Target, a carboxypeptidase regulatory-like domain-containing protein from Rubinisphaera: MLWNVRGLCAVMALLWAIPGCGGGDNGPQTYQVSGLVTYAGKPVSSGRIAFLPPADAGGPSYLFELNEGRYTGEVSAGQKRVEIYGTFETGEMESDDTGEKQIPVLETLPDKYNQSSELEVTISEGNNEDVNFELE

Starting nanobody, numbered sequentially along the chain: QVQLQESGGGLVQAGGSLRLSCAASGSTLGDNEYTWYRQAPGKQREWVATMFFPYRIIYASSVEGRFTLSRDNAKNTVYLQMNSLKPEDTAVYYCNLLEGPIFYWGQGTQVTVSS

The site lies mainly on the target's strands. Target Arg48 meets binder Glu33, Thr35, Tyr37, Asn96 and Phe103, while the binder's CDR2 loop covers target Leu52, Leu63, Glu83 and Tyr85. All structures and effects on binding are computed estimates, untested by experiment. Each trial mutates the incumbent, the best binder so far, which is replaced only when a variant improves on it.

## Trial 1

Relative to the incumbent, Thr35Phe + Phe52Val + Tyr59Phe is predicted to bind worse. Originally, Thr35 hydrogen-bonds to target Arg48, Phe52 packs against target Leu63 and Tyr85, and Tyr59 grazes target Ser61. The variant has no reliable placement, so its contacts are unknown.

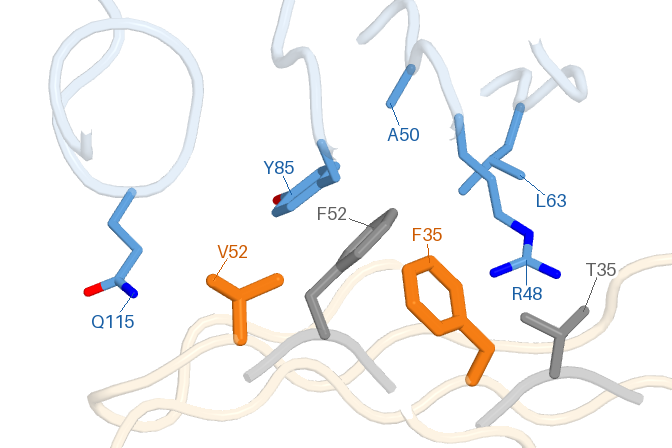
Phe52Val and Thr35Phe near target Arg48, Leu63 and Tyr85, with old side chains gray, new ones orange and target residues blue. Dashes in these pictures mark polar contacts in a single prediction; the text counts only contacts that most of the models share.

## Trial 2

With Pro101Ala in CDR3, the binder's predicted hold stays about the same. Alanine loses the packing against target Leu106 but keeps the backbone hydrogen bond to target Ser46, suggesting that the ring is dispensable.

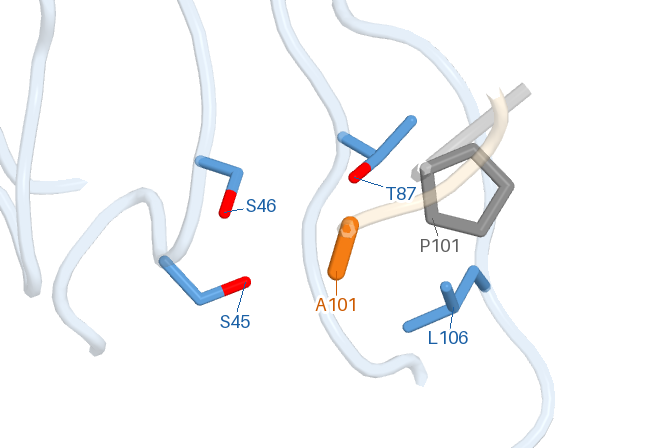
Pro101Ala near target Ser46 and Leu106.

## Trial 3

The binder with Thr35Phe + Arg56His + Pro101Ile is computed to be comparable to the incumbent. In a shifted pose, Phe35 packs against target Arg48 instead of hydrogen-bonding. His56 exchanges the salt bridge to target Glu83 for contact with target Leu52, and Ile101 rests on target Thr87 and Leu106 without the bond to Ser46. New packing may offset the lost polar bonds.

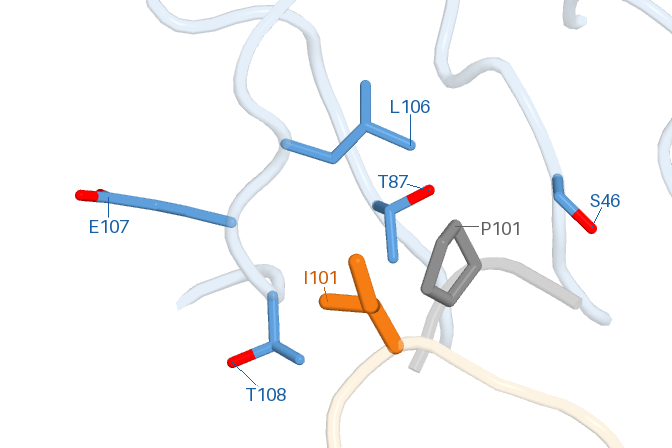
Pro101Ile near target Ser46, Thr87 and Leu106.

## Trial 4

For Thr50Lys + Phe52Tyr + Phe103Pro, the prediction is greatly reduced binding. No dependable pose emerges. Thr50 and Phe52 originally cover target Leu63, a nonpolar surface that may suit lysine poorly, and proline removes the aromatic ring lying along target Ser46, Gly47 and Arg48.

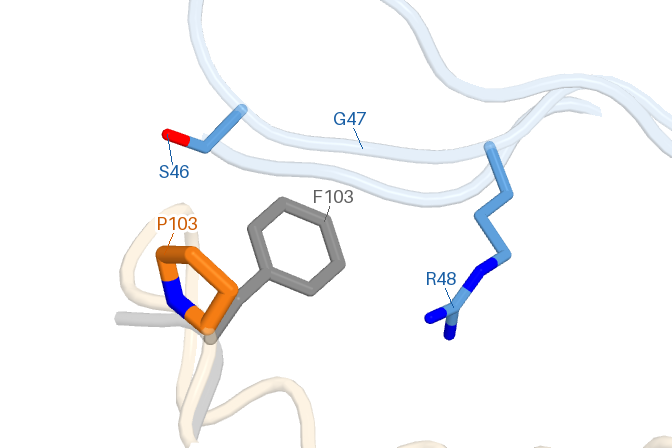
Phe103Pro near target Ser46, Gly47 and Arg48, with the variant laid onto the incumbent's pose.

## Trial 5

Pro54Gln + Arg56Asn + Tyr59Glu likely disfavors the modeled complex, whose arrangement becomes uncertain. Pro54 and Tyr59 only brush the target, whereas Arg56 forms a salt bridge with target Glu83. Neutral asparagine cannot supply that charge, although any of the three could be responsible.

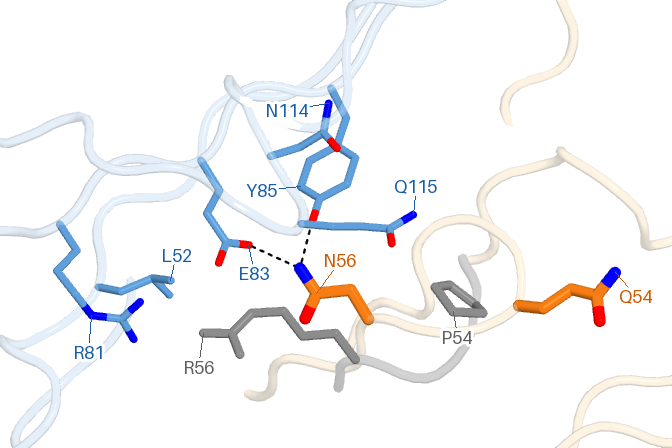
Arg56Asn and Pro54Gln near target Glu83 and Gln115.

## Trial 6

Against the incumbent, Glu33Trp + Thr50Met + Pro54Ser is predicted to bind far worse, with no trustworthy pose. Tryptophan removes the CDR1 acid paired with target Arg48, and methionine lengthens the side chain on target Leu63. Lost charge pairing and crowding are both plausible causes.

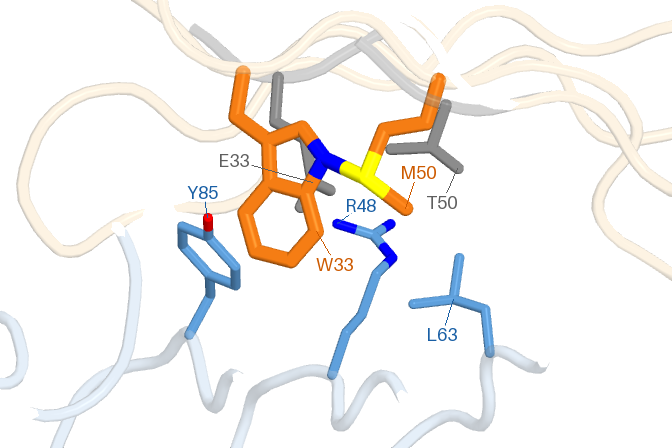
Glu33Trp and Thr50Met near target Arg48, Leu63 and Tyr85.

## Trial 7

With Thr35Asn + Phe53Leu + Phe103Leu, the predicted hold loosens. The variant cannot be placed reliably. Phe53 originally bonds to target Gln115 through its backbone, while Thr35 and Phe103 both touch target Arg48, whose surroundings may tolerate two changes poorly.

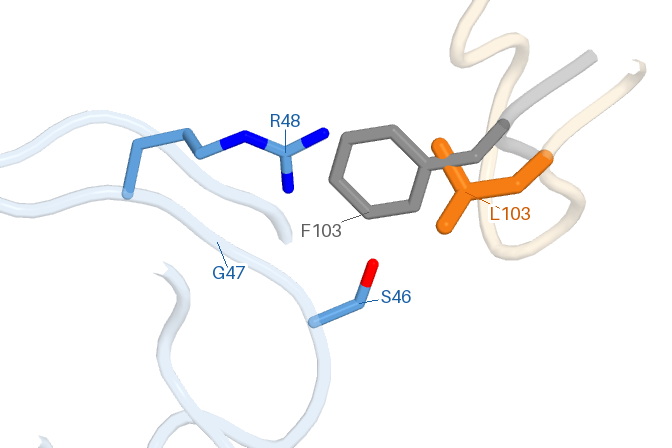
Phe103Leu near target Ser46, Gly47 and Arg48.

## Trial 8

The binder with Phe52Glu is computed to be far weaker than the incumbent, and its pose is unresolved. Here one mutation accounts for the result. An acid replaces the ring packed against target Leu63 and Tyr85, presumably sacrificing hydrophobic contact and bringing a charge to a nonpolar patch.

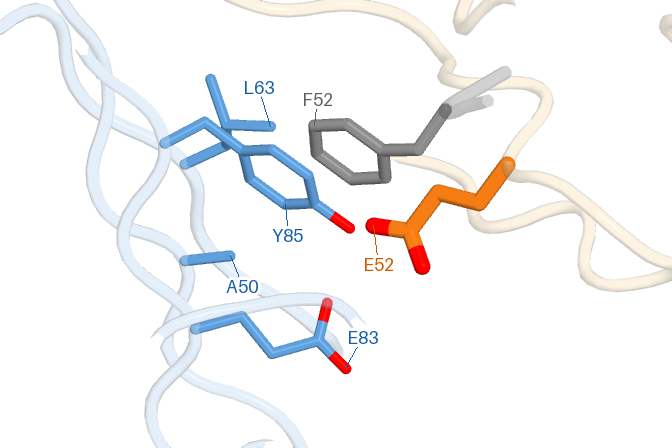
Phe52Glu near target Leu63, Glu83 and Tyr85.

## Trial 9

For Phe53Ile, the prediction is essentially unchanged binding. The backbone hydrogen bond to target Gln115 disappears, and isoleucine makes no lasting contact. Neither the bond nor the ring appears essential in this design.

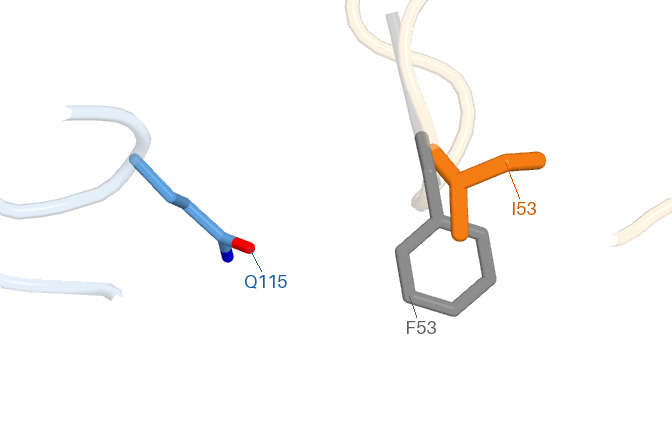
Phe53Ile near target Gln115.

## Trial 10

Glu33Asp strongly favors complex formation in the prediction and becomes the incumbent. Glutamate packs against target Arg48 and forms a salt bridge with it, yet aspartate, one methylene shorter, only grazes Arg48 and Tyr85. These contacts do not explain the gain, though a shorter acid may leave its neighbors more room.

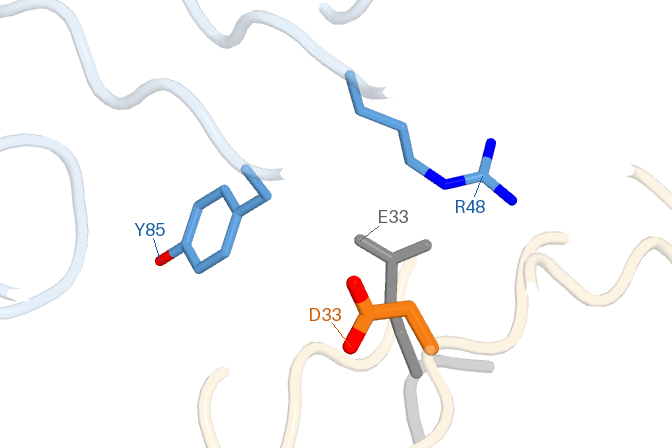
Glu33Asp near target Arg48 and Tyr85.

## Trial 11

Relative to the incumbent, Thr50Met + Arg56His + Ile58Phe is expected to bind far worse, and no convincing pose is found. Larger side chains replace both Thr50 and Ile58 over target Leu63, while Arg56 loses its charge pairing with target Glu83. Since trial 3 tolerates histidine, crowding is a reasonable suspect.

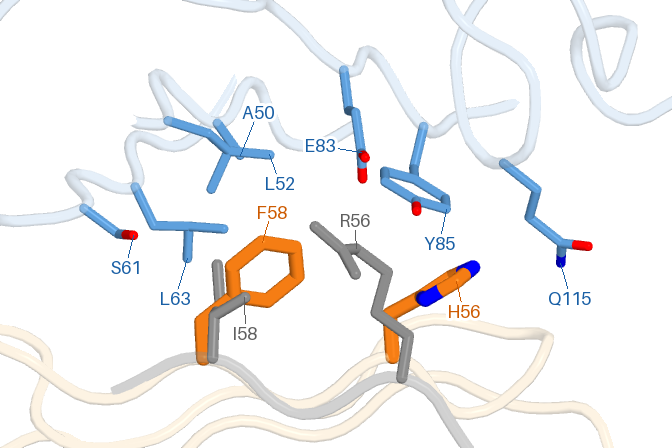
Ile58Phe and Arg56His near target Leu52, Leu63 and Glu83, with the variant laid onto the incumbent's pose.

## Trial 12

With Phe52Met + Pro54Gln + Arg56Tyr, the modeled hold weakens, and the binder sits differently. Met52 keeps the incumbent's contacts with target Arg48 and Tyr85 but loses Leu63. Tyr56 leaves target Glu83 for Tyr85 and Gln115, and Gln54 merely brushes target Thr87. The new packing apparently fails to compensate.

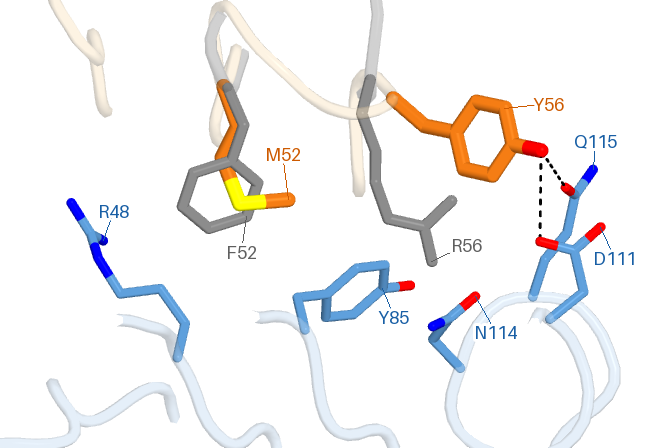
Arg56Tyr and Phe52Met near target Arg48, Tyr85 and Gln115, with the old binder laid onto the new pose.

## Trial 13

The binder with Phe53Pro + Pro54Lys + Pro101Ala is predicted to be stronger and becomes the incumbent. Pro53 keeps the backbone bond to target Gln115 and adds packing against target Tyr85. Lys54 packs on Gln115 and forms a salt bridge with target Asp111, which proline cannot do. Ala101 again keeps its bond to target Ser46 but loses Leu106.

Elsewhere, binder Asp33 now forms a salt bridge with target Arg48. Because Pro101Ala alone was neutral, the CDR2 pair is the likelier source of the gain.

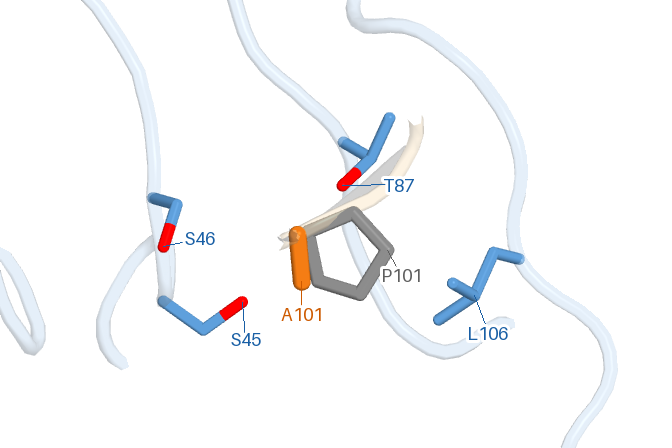
Pro101Ala near target Ser46, Thr87 and Leu106.

## Trial 14

For Glu99Trp + Gly100Arg + Ile102Lys, the prediction is enhanced binding, and all three are carried forward. Position 99 makes no stable contact before or after. Position 100 shifts its light touch from target Thr87 to Leu106, and Lys102 newly grazes target Ser46. Such marginal contacts explain little, but binder Leu98 gains packing against target Arg48, so the effect may be indirect.

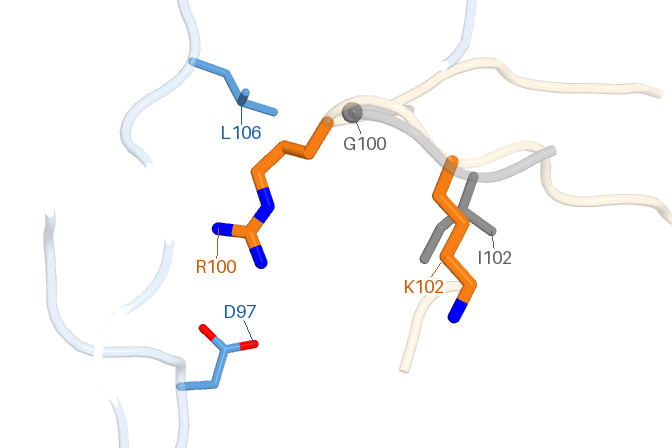
Gly100Arg and Ile102Lys near target Asp97 and Leu106.

## Trial 15

Phe52Tyr + Leu98Phe + Phe103Ile is predicted to disfavor the complex strongly. Tyr52 retains target Tyr85 but loses Arg48 and Leu63. Phe98 moves from target Ser46, Gly47 and Arg48 to Gly86 and Thr87. Ile103 hardly reaches Arg48, where phenylalanine covered it along with Ser46 and Glu65. Binder Asp33 and Thr35 also stop packing on Arg48, suggesting that its whole enclosure loosens.

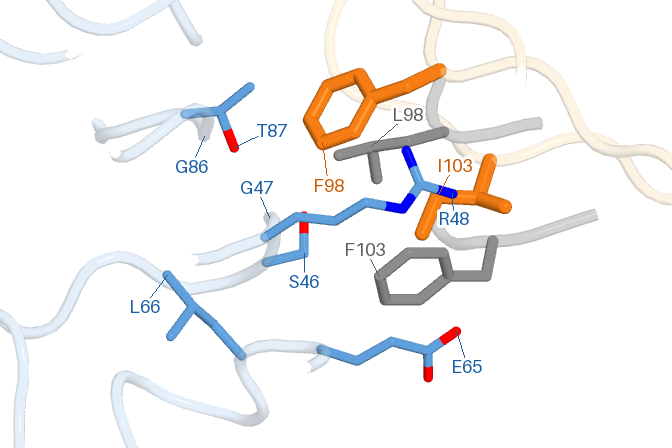
Leu98Phe and Phe103Ile near target Ser46, Arg48, Glu65 and Thr87.

## Trial 16

Compared with the incumbent, Arg56Tyr is predicted to bind worse. Tyrosine packs against target Glu83 and hydrogen-bonds to it, but the salt bridge is gone. That charge pair seems to be worth more here, even though arginine sits close to the like charge of target Arg81.

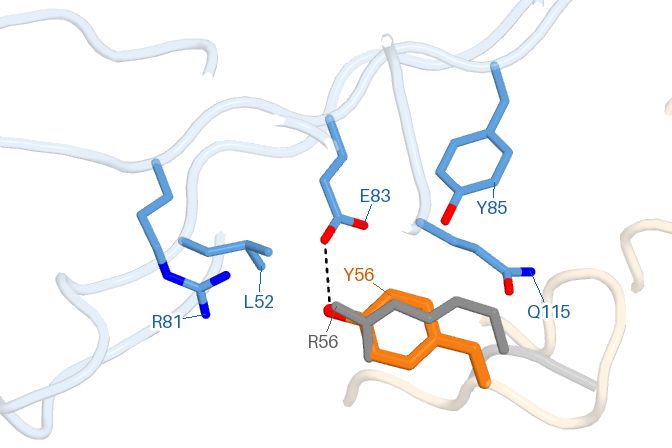
Arg56Tyr near target Arg81, Glu83 and Tyr85.

## Trial 17

With Asp33Glu, the predicted hold loosens. Both acids pack against target Arg48 and form the salt bridge, but with glutamate, binder Thr35 stops packing on Arg48, and binder Leu98 loses target Ser46 and Gly47. Together with trial 10, this suggests that the longer side chain disturbs its neighbors' fit.

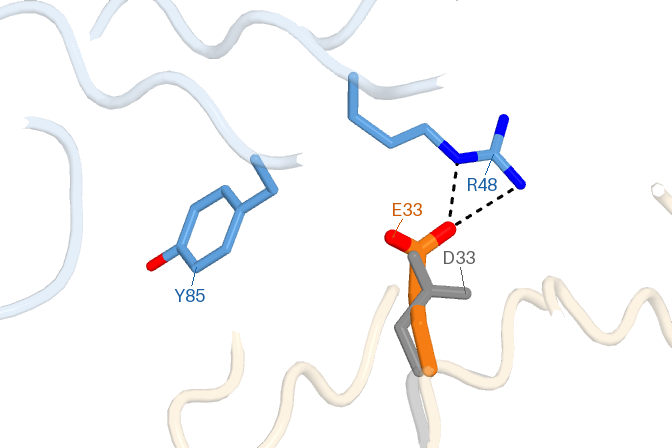
Asp33Glu near target Arg48 and Tyr85.

## Trial 18

The binder with Phe52Thr + Tyr59Phe + Leu98Glu is computed to be far weaker. Thr52 keeps only target Tyr85, while position 59 still just brushes target Ser61. Glu98 hydrogen-bonds to target Ser46 but gives up Gly47 and Arg48, and binder Ile58 loses target Leu52. One new polar bond apparently cannot replace so much packing.

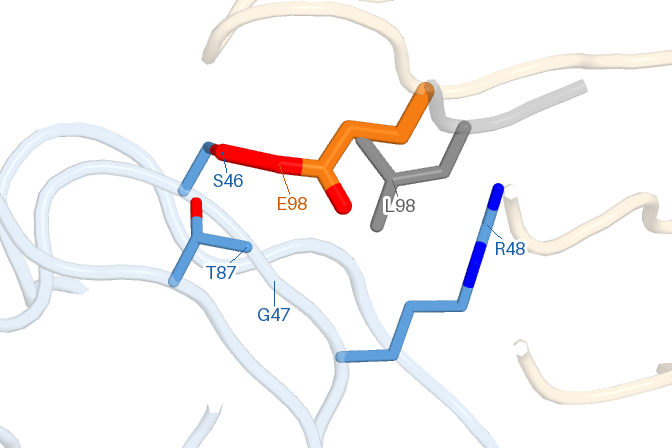
Leu98Glu near target Ser46, Gly47 and Arg48.

## The final design

The best design is that of trial 14, carrying Glu33Asp + Phe53Pro + Pro54Lys + Glu99Trp + Gly100Arg + Pro101Ala + Ile102Lys. Its interface is modeled with confidence, and it is predicted to bind far better than the starting nanobody.

Final sequence: QVQLQESGGGLVQAGGSLRLSCAASGSTLGDNDYTWYRQAPGKQREWVATMFPKYRIIYASSVEGRFTLSRDNAKNTVYLQMNSLKPEDTAVYYCNLLWRAKFYWGQGTQVTVSS

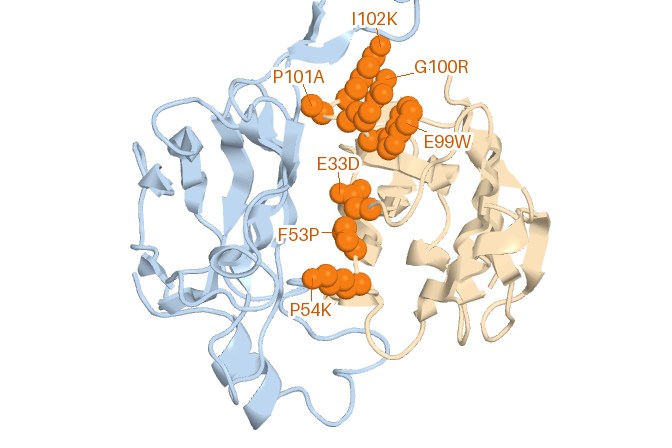
The final complex, with the target pale blue, the binder pale orange and the side chains that differ from the start as orange spheres.

The predictions favor a close enclosure of target Arg48. On the binder, this means a short acid at 33, hydrogen bonds from Thr35, Tyr37 and Asn96, and nonpolar packing from Phe52, Leu98 and Phe103. Phe52 also covers target Leu63 and Tyr85, and every variant replacing it fares worse, although only glutamate is tested alone.

Around this core, the models favor positive side chains facing the target's acids: Arg56 at Glu83, and probably Lys54 at Asp111. Framework Arg45 and Trp47, never varied, contact target Glu65 and Leu63 respectively, while binder positions 53 and 101 accept several side chains.

The changes to avoid are a longer acid at 33, an acid at 52 and tyrosine at 56. On the weaker evidence of combined mutations, the predictions also discourage extra bulk at 50 and 58 and replacement of Leu98 or Phe103.